Biochemist: The target is a bacterial DUF4326 domain-containing protein.

Target sequence: MTPRRVQLSRAKGWRMPADTVKVDRSTKWGNPYGDRDTERSWRSAAVEAFRLENHRRDPSDFSELRGKNLACWCPLDQPCHADVLLQLANATG

Starting minibinder: DYEELMLLKPAVEAIRFLVGHLVRNRSRSPRMKRFRRSAVWMIKNGIKMGERVLRDLIAEGSDPKDIQMAKDNIKELKELLAELEAVVAKDNQ

Folding the sequences together gives this model.
């Protein structure tokens, strides 16, 4: 029921779940700071910078993400700007 | 406002750890040099956002301790920027 992160995959047979939107670097939703980071210190800083820059954006900017799962390449156990987008898109309940 | 101040604090903390890594890393690879330059850009944006937070706190007549905390966070970002820019200058030699 609650929207969640989805990890994109190139594995044979993998397909994107229903009600899921890509938010990786190939889309307008990408994190300009968090390209292909390999270290947690970089990834955490990139996500927090993304959060600070976007927290004041008009909620209507995120309307197409509301209620959707958000897919990115980041491992699910690692910080990702998709977590920020989930919060921003769904904050008003 | 106070909510924004609470977003600024963890961003500064994450940036502090990142800068420590980038400054102490001995690698001269093109990838590491790009990471250092990208971090400079991130910190400059962080300072801009921190200065906005400070202006808003002052305009709202916020608790002086919160105003000082914003000032302290901006000061730390400026110190981190100077440290990283010194390394970036050596990258360009």
């Amino acid at each position: 029921m609650t929207p969640r992160r989805v990890q994109l995959s190139r594995a044979k047979g993998w397909r994107m779940p229903a009600d899921t939107v890509k938010v990786d670097r190939s889309t307008k939703w990408g994190n300009p700071y968090g390209d292909r980071d390999t270290e947690r210190s970089w990834r955490s800083a990139a996500v927090e910078a993304f959060r600070l820059e976007n927290h004041r954006r008009d909620p209507s900017d995120f309307s197409e993400l509301r209620g959707k799962n958000l897919a990115c390449w980041c491992p699910l156990d690692q910080p990702c700007h998709a977590d920020v987008l989930l919060q921003l898109a769904n904050a008003t309940g | 406002d106070y909510e924004e101040l609470m977003l600024l604090k963890p961003a500064v903390e994450a940036i502090r750890f990142l800068v420590g890594h980038l400054v102490r890393n001995r690698s001269r690879s093109p990838r590491m040099k790009r990471f250092r330059r990208s971090a400079v850009w991130m910190i400059k944006n962080g300072i801009k956002m921190g200065e906005r937070v400070l202006r808003d706190l002052i305009a709202e007549g916020s608790d002086p301790k919160d105003i000082q905390m914003a000032k302290d966070n901006i000061k730390e970002l400026k110190e981190l920027l100077a440290e990283l820019e010194a390394v970036v200058a050596k990258d360009n030699q």

Structural biologist: Every structure and binding effect we discuss is computed rather than measured.

Biochemist: The first candidate carries L7→S and A14→M in the binder's first helix. L7 rests against target R51 and H55, and A14 against target S44 and A45. Tell me if the pair compromises predicted binding.

Structural biologist: Yes, predicted binding is severely compromised, so the starting design remains the current lead. No reliable pose emerges. Serine may give up packing and methionine may crowd a close fit, but their effects can't be separated.

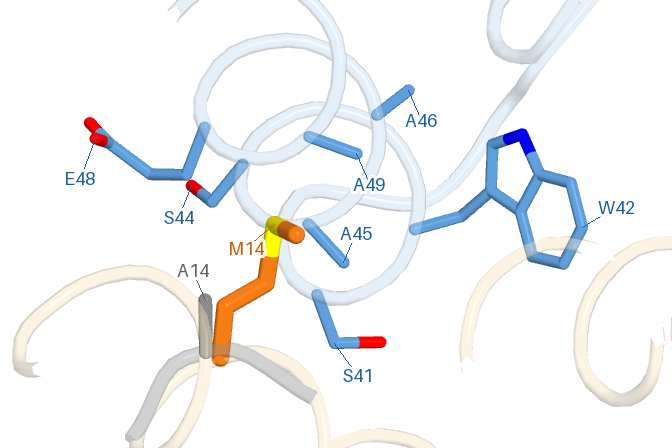
Binder A14→M, overlaid on the earlier pose near target S44, A45 and E48, with the old side chain gray, the new one orange and target residues blue. Dashes in these pictures mark polar contacts in a single prediction; the text goes by what most predictions agree on, which may be fewer bonds.

Biochemist: Should L7→D alone, replacing the leucine that meets target R51 and H55, be considered a predicted gain-of-binding variant?

Structural biologist: No, it loses a great deal of predicted binding, and its placement is uncertain. Aspartate could in principle pair with arginine, but this spot seems to need leucine's nonpolar bulk against those side chains.

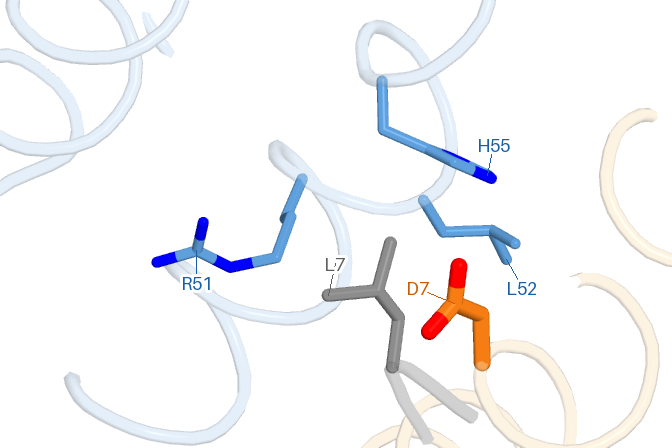
Binder L7→D beside target R51, L52 and H55.

Biochemist: Take E4→Q, A11→T and L18→V. Binder E4 hydrogen-bonds to target H55 and forms a salt bridge with R56; A11 touches target E48, and L18 target W42 and A45. Claim: this is a better predicted binder than the current lead. Agree or disagree?

Structural biologist: Disagree; it is predicted to bind far worse, with no dependable pose. Glutamine lacks the charge for that salt bridge, and the beta-branched threonine and valine suit helices less well. Any of these could contribute.

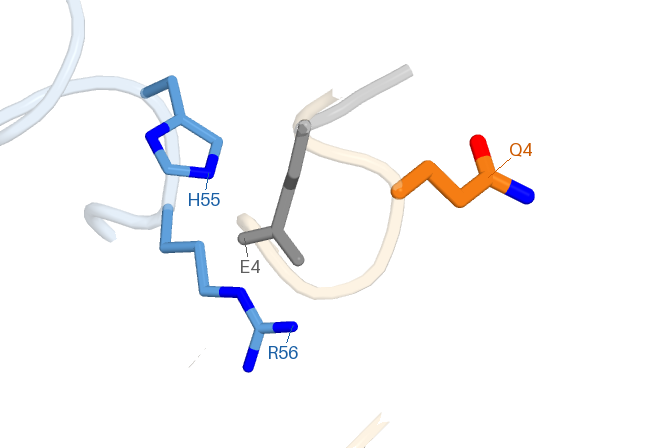
Binder E4→Q, overlaid on the earlier pose, with target H55 and R56.

Biochemist: Now E4→Q comes with P10→S and L18→F. Binder P10 only grazes target E48, while E4 and L18 have the partners just described. Could these mutations cost the binder some of its modelled grip?

Structural biologist: Yes, the modelled grip loosens sharply, and the new contacts can't be trusted. The missing charge or a bulky ring beside target W42 might be responsible; the effect of removing proline stays hidden.

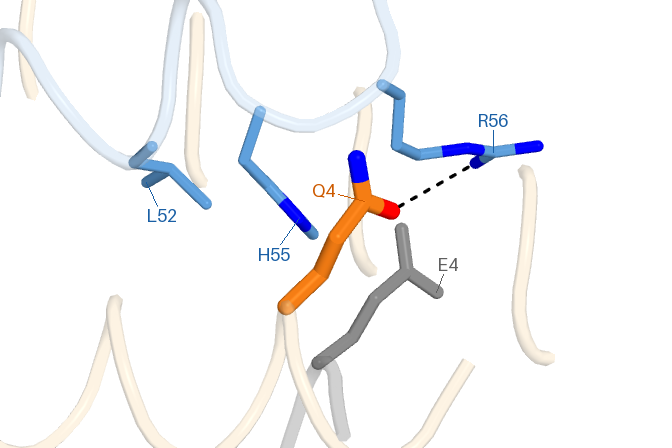
Binder E4→Q near target L52, H55 and R56.

Biochemist: In the binder's second helix, M42 nestles among target Y33, W42, A45, A46 and A49, and D56 forms a salt bridge with target R56. Tell me if M42→V with D56→E compromises computed binding.

Structural biologist: Yes, computed binding suffers badly, and no convincing complex forms. Valine probably can't fill the space that methionine reaches, though the longer glutamate might also upset the salt bridge.

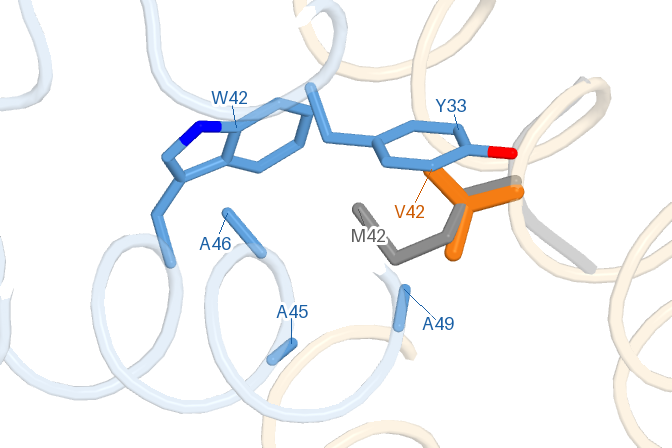
Binder M42→V, placed on the earlier pose among target Y33, W42, A45, A46 and A49.

Biochemist: In that helix, binder F35 brushes target D37 and W42, and binder A39 lies against the same tryptophan. Should F35→K with A39→G count as a predicted gain?

Structural biologist: No, it is a large predicted loss, without a trustworthy pose. Glycine removes a packing methyl group and tends to destabilize helices, a plausible cause, although the pair doesn't isolate it.

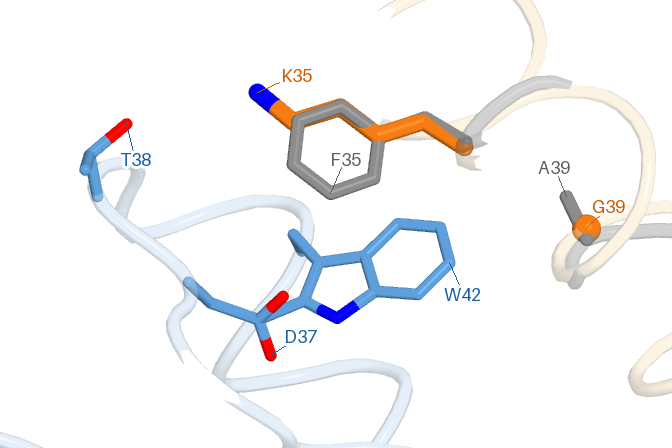
Binder F35→K and A39→G, overlaid on the earlier pose, with target D37, T38 and W42.

Biochemist: Binder R52 leans on target R56, placing two positive charges close together. Claim: R52→W is a better predicted binder than the current lead. Agree or disagree?

Structural biologist: Disagree; it is predicted to bind worse. Removing the like charge sounds helpful, but tryptophan may be too bulky or rigid here. With the pose unresolved, the contacts offer no explanation.

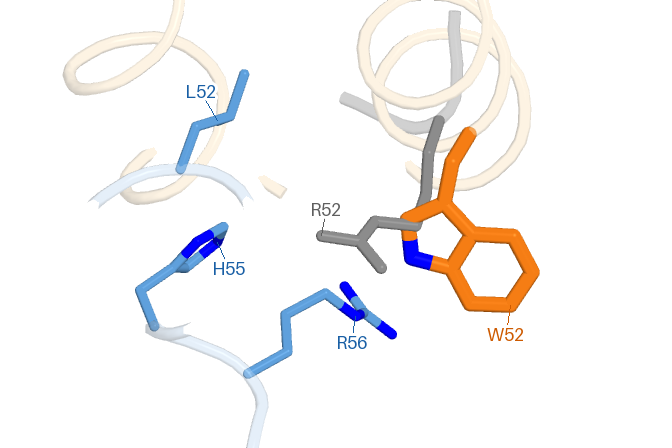
Binder R52→W beside target L52, H55 and R56.

Biochemist: Binder L7 meets target R51 and H55, and binder W41 covers target P32 and Y33. Could L7→S with W41→F cost some predicted grip?

Structural biologist: Yes, the predicted grip loosens greatly, leaving no clear docking arrangement. Both mutations shrink a side chain, so I suspect lost packing at two separate patches.

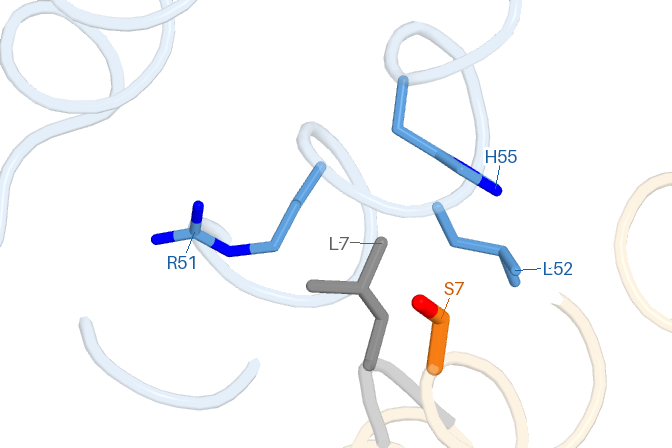
Binder L7→S with target R51, L52 and H55.

Biochemist: Binder L18 and S38 both touch target W42, and L18 also reaches target A45. Tell me if L18→Y with S38→M compromises binding in the predictions.

Structural biologist: Yes, predicted binding falls steeply, and the binder can't be placed reliably. Two larger side chains may fit poorly around the tryptophan, but neither can be blamed individually.

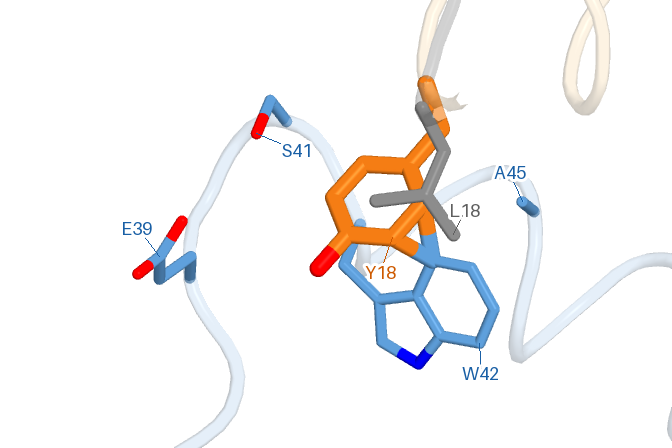
Binder L18→Y near target E39, S41, W42 and A45.

Biochemist: L18→I and A39→I also change two binder residues that lie against target W42. Should we expect a gain-of-binding variant?

Structural biologist: No, expected binding is far weaker, with no settled pose. Both positions stay hydrophobic, so shape probably matters: isoleucine branches closer to the backbone than leucine and takes much more room than alanine.

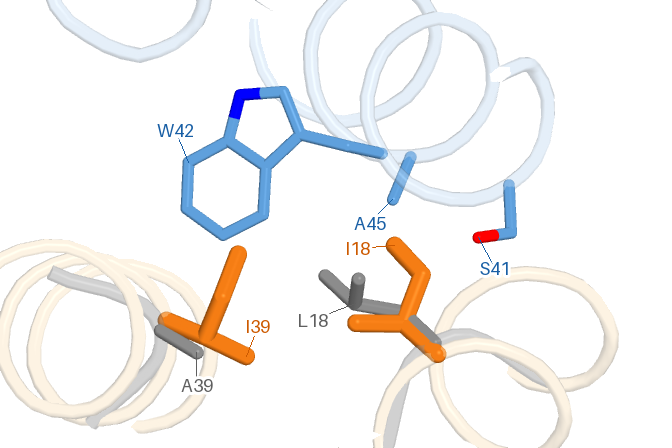
Binder L18→I and A39→I, placed on the earlier pose by target S41, W42 and A45.

Biochemist: Consider L18→V, W41→Y and M42→V. Between them, the original residues cover the target patch around P32, Y33, W42 and A45. Claim: this candidate beats the current lead in computed binding. Agree or disagree?

Structural biologist: Disagree; its computed binding is far worse, and its contacts are uncertain. All three side chains get smaller, which may leave gaps in the hydrophobic center of the interface.

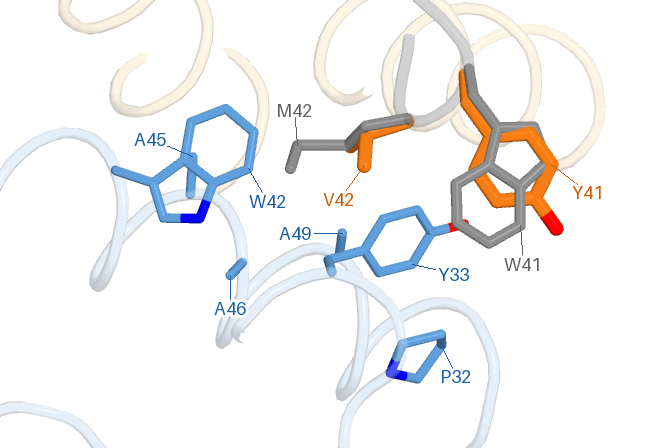
Binder M42→V and W41→Y, overlaid on the earlier pose, with target P32, Y33, W42 and A45.

Biochemist: E4→D shortens the binder's acidic side chain that engages target H55 and R56. Could that cost some modelled grip?

Structural biologist: No, the modelled grip stays about as before. Binder D4 loses touch with target H55 but keeps the salt bridge to R56. That arginine also gains a bridge from binder D1 and loses its packing with binder R52. Charge may matter more here than reach. The starting design remains the current lead.

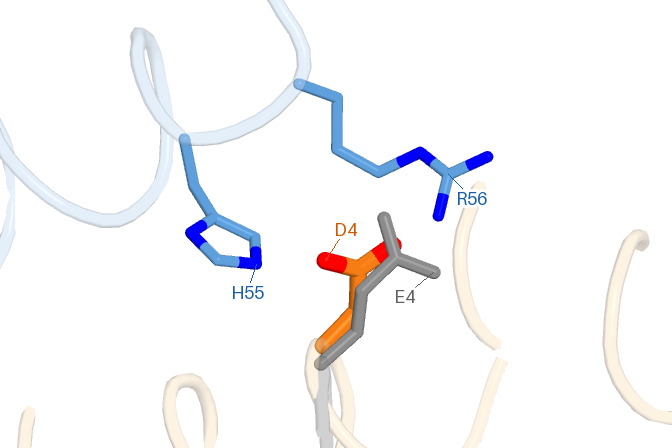
Binder E4→D beside target H55 and R56.

Biochemist: Binder L7 sits against target R51 and H55, and binder L18 against target W42 and A45. Tell me if L7→R with L18→A compromises predicted binding.

Structural biologist: Yes, predicted binding drops heavily, and no credible pose remains. Arginine would put a positive charge beside target R51, while alanine would leave much of target W42 uncovered. Either could be responsible.

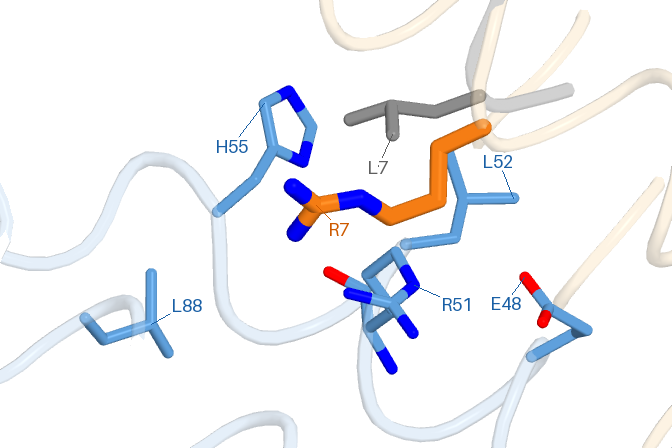
Binder L7→R, overlaid on the earlier pose, with target E48, R51, L52 and H55.

Biochemist: F17, in the binder's first helix, has no consistent contact with the target. Should F17→N be considered a predicted gain-of-binding variant?

Structural biologist: Yes, it gains a great deal of predicted binding and becomes the current lead. N17 only skims target S41, so the contacts don't explain the gain. Perhaps losing the bulky ring lets the helix settle better.

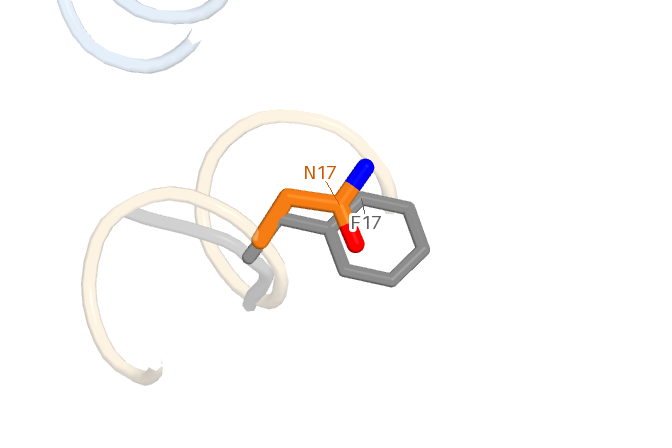
Binder F17→N, with no target residue near enough to be drawn.

Biochemist: With N17 in place, take E4→K, L7→N and R52→K. Binder E4 bridges to target R56, L7 meets target R51 and H55, and R52 lies alongside target R56. Claim: this is a better predicted binder than the current lead. Agree or disagree?

Structural biologist: Disagree; it is predicted to bind far worse, and its position is unclear. Lysine at binder position 4 would turn attraction into repulsion, and asparagine sacrifices leucine's nonpolar surface. R52→K keeps its charge, but its share of the loss is unknown.

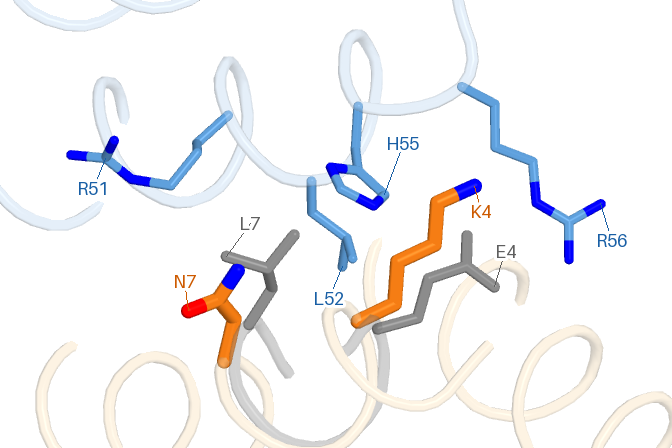
Binder E4→K and L7→N, placed on the earlier pose by target R51, L52, H55 and R56.

Biochemist: Binder N25, in a loop, makes no lasting target contact. In the current lead, binder F35 rests on target D37 and binder S38 on target W42. Could N25→R, F35→K and S38→R together cost some modelled grip?

Structural biologist: No, the modelled grip tightens greatly, and all three join N17 in the current lead. Binder R25 forms a salt bridge with target E39, and K35 with target D35. Binder R38 hydrogen-bonds to the backbone of target P32, Y33 and G34, and both K35 and R38 lie against target W42. Binder R31 also gains a bridge to target D37.

Long, positive side chains seem to suit this acidic loop, offering charged tips and carbon stems for the tryptophan, though no single mutation can take the credit. F35→K also appeared in a much weaker candidate alongside A39→G, so its company evidently matters.

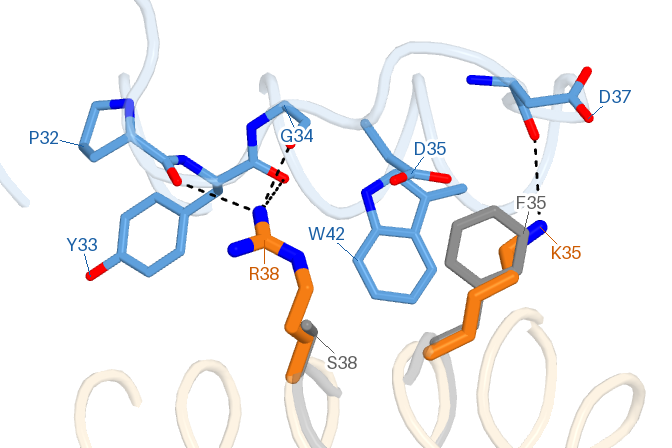
Binder S38→R and F35→K with target P32, Y33, G34, D35, D37 and W42.

Biochemist: Binder H21, in the first helix, touches target S41, while G46, in the second, has no regular partner on the target. Tell me if adding H21→D and G46→V compromises predicted binding.

Structural biologist: It doesn't; it strengthens predicted binding, making this the current lead. Binder D21 hydrogen-bonds to target S41, and V46 reaches target A49. Together these may outweigh the like charge between D21 and target E39, and the loss of two contacts: binder A11 with target E48, and binder R31 with target D37. Which mutation helps is unresolved.

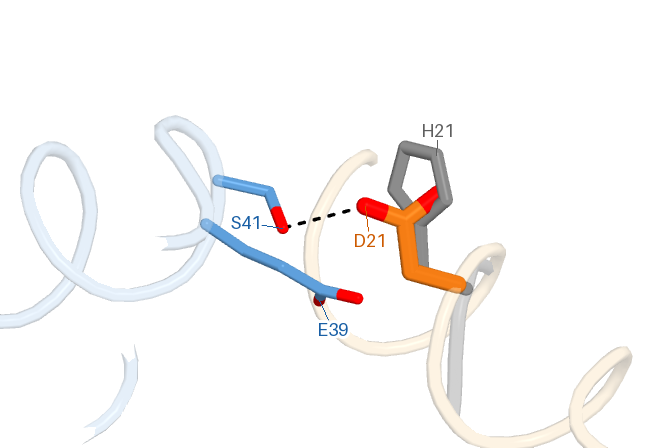
Binder H21→D beside target E39 and S41.

Biochemist: Which design ranks best overall?

Structural biologist: That one, carrying F17→N, H21→D, N25→R, F35→K, S38→R and G46→V. It is predicted to bind far better than the start, with a confidently modelled interface.

Final sequence: DYEELMLLKPAVEAIRNLVGDLVRRRSRSPRMKRKRRRAVWMIKNVIKMGERVLRDLIAEGSDPKDIQMAKDNIKELKELLAELEAVVAKDNQ

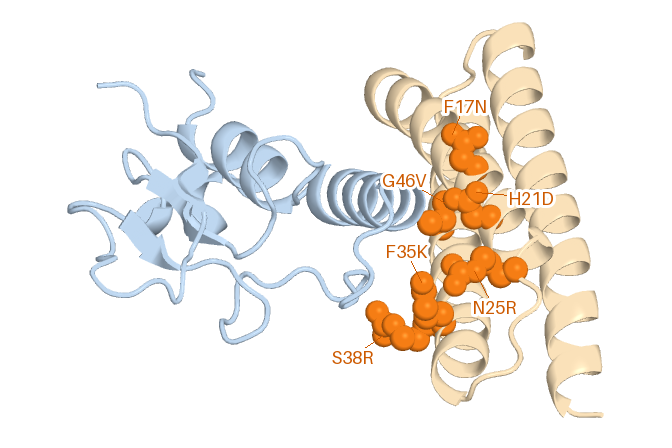
The whole final complex, with the target pale blue, the binder pale orange and side chains that differ from the start as orange spheres.

Biochemist: What does this target want from a binder?

Structural biologist: The predictions favor a closely fitted hydrophobic center: binder L18 and M42 against target W42 and A45, binder W41 over target P32 and Y33, and small alanines at binder positions 14 and 39. At one end they favor binder L7 against target R51 and H55, and an acid at binder position 4 facing target R56, which binder D56 also engages.

At the other end they favor long, positive side chains at binder positions 25, 35 and 38, as a group, near the target's acidic loop. They also prefer asparagine to phenylalanine at binder position 17, and binder D21 and V46 as a pair.

They disfavor polar or charged replacements for binder L7, removing the acid at 4, reshaping L18, shrinking W41 or M42, and tryptophan at 52. Of those warnings, only L7→D and R52→W rest on single mutations; the others are inferred from combinations.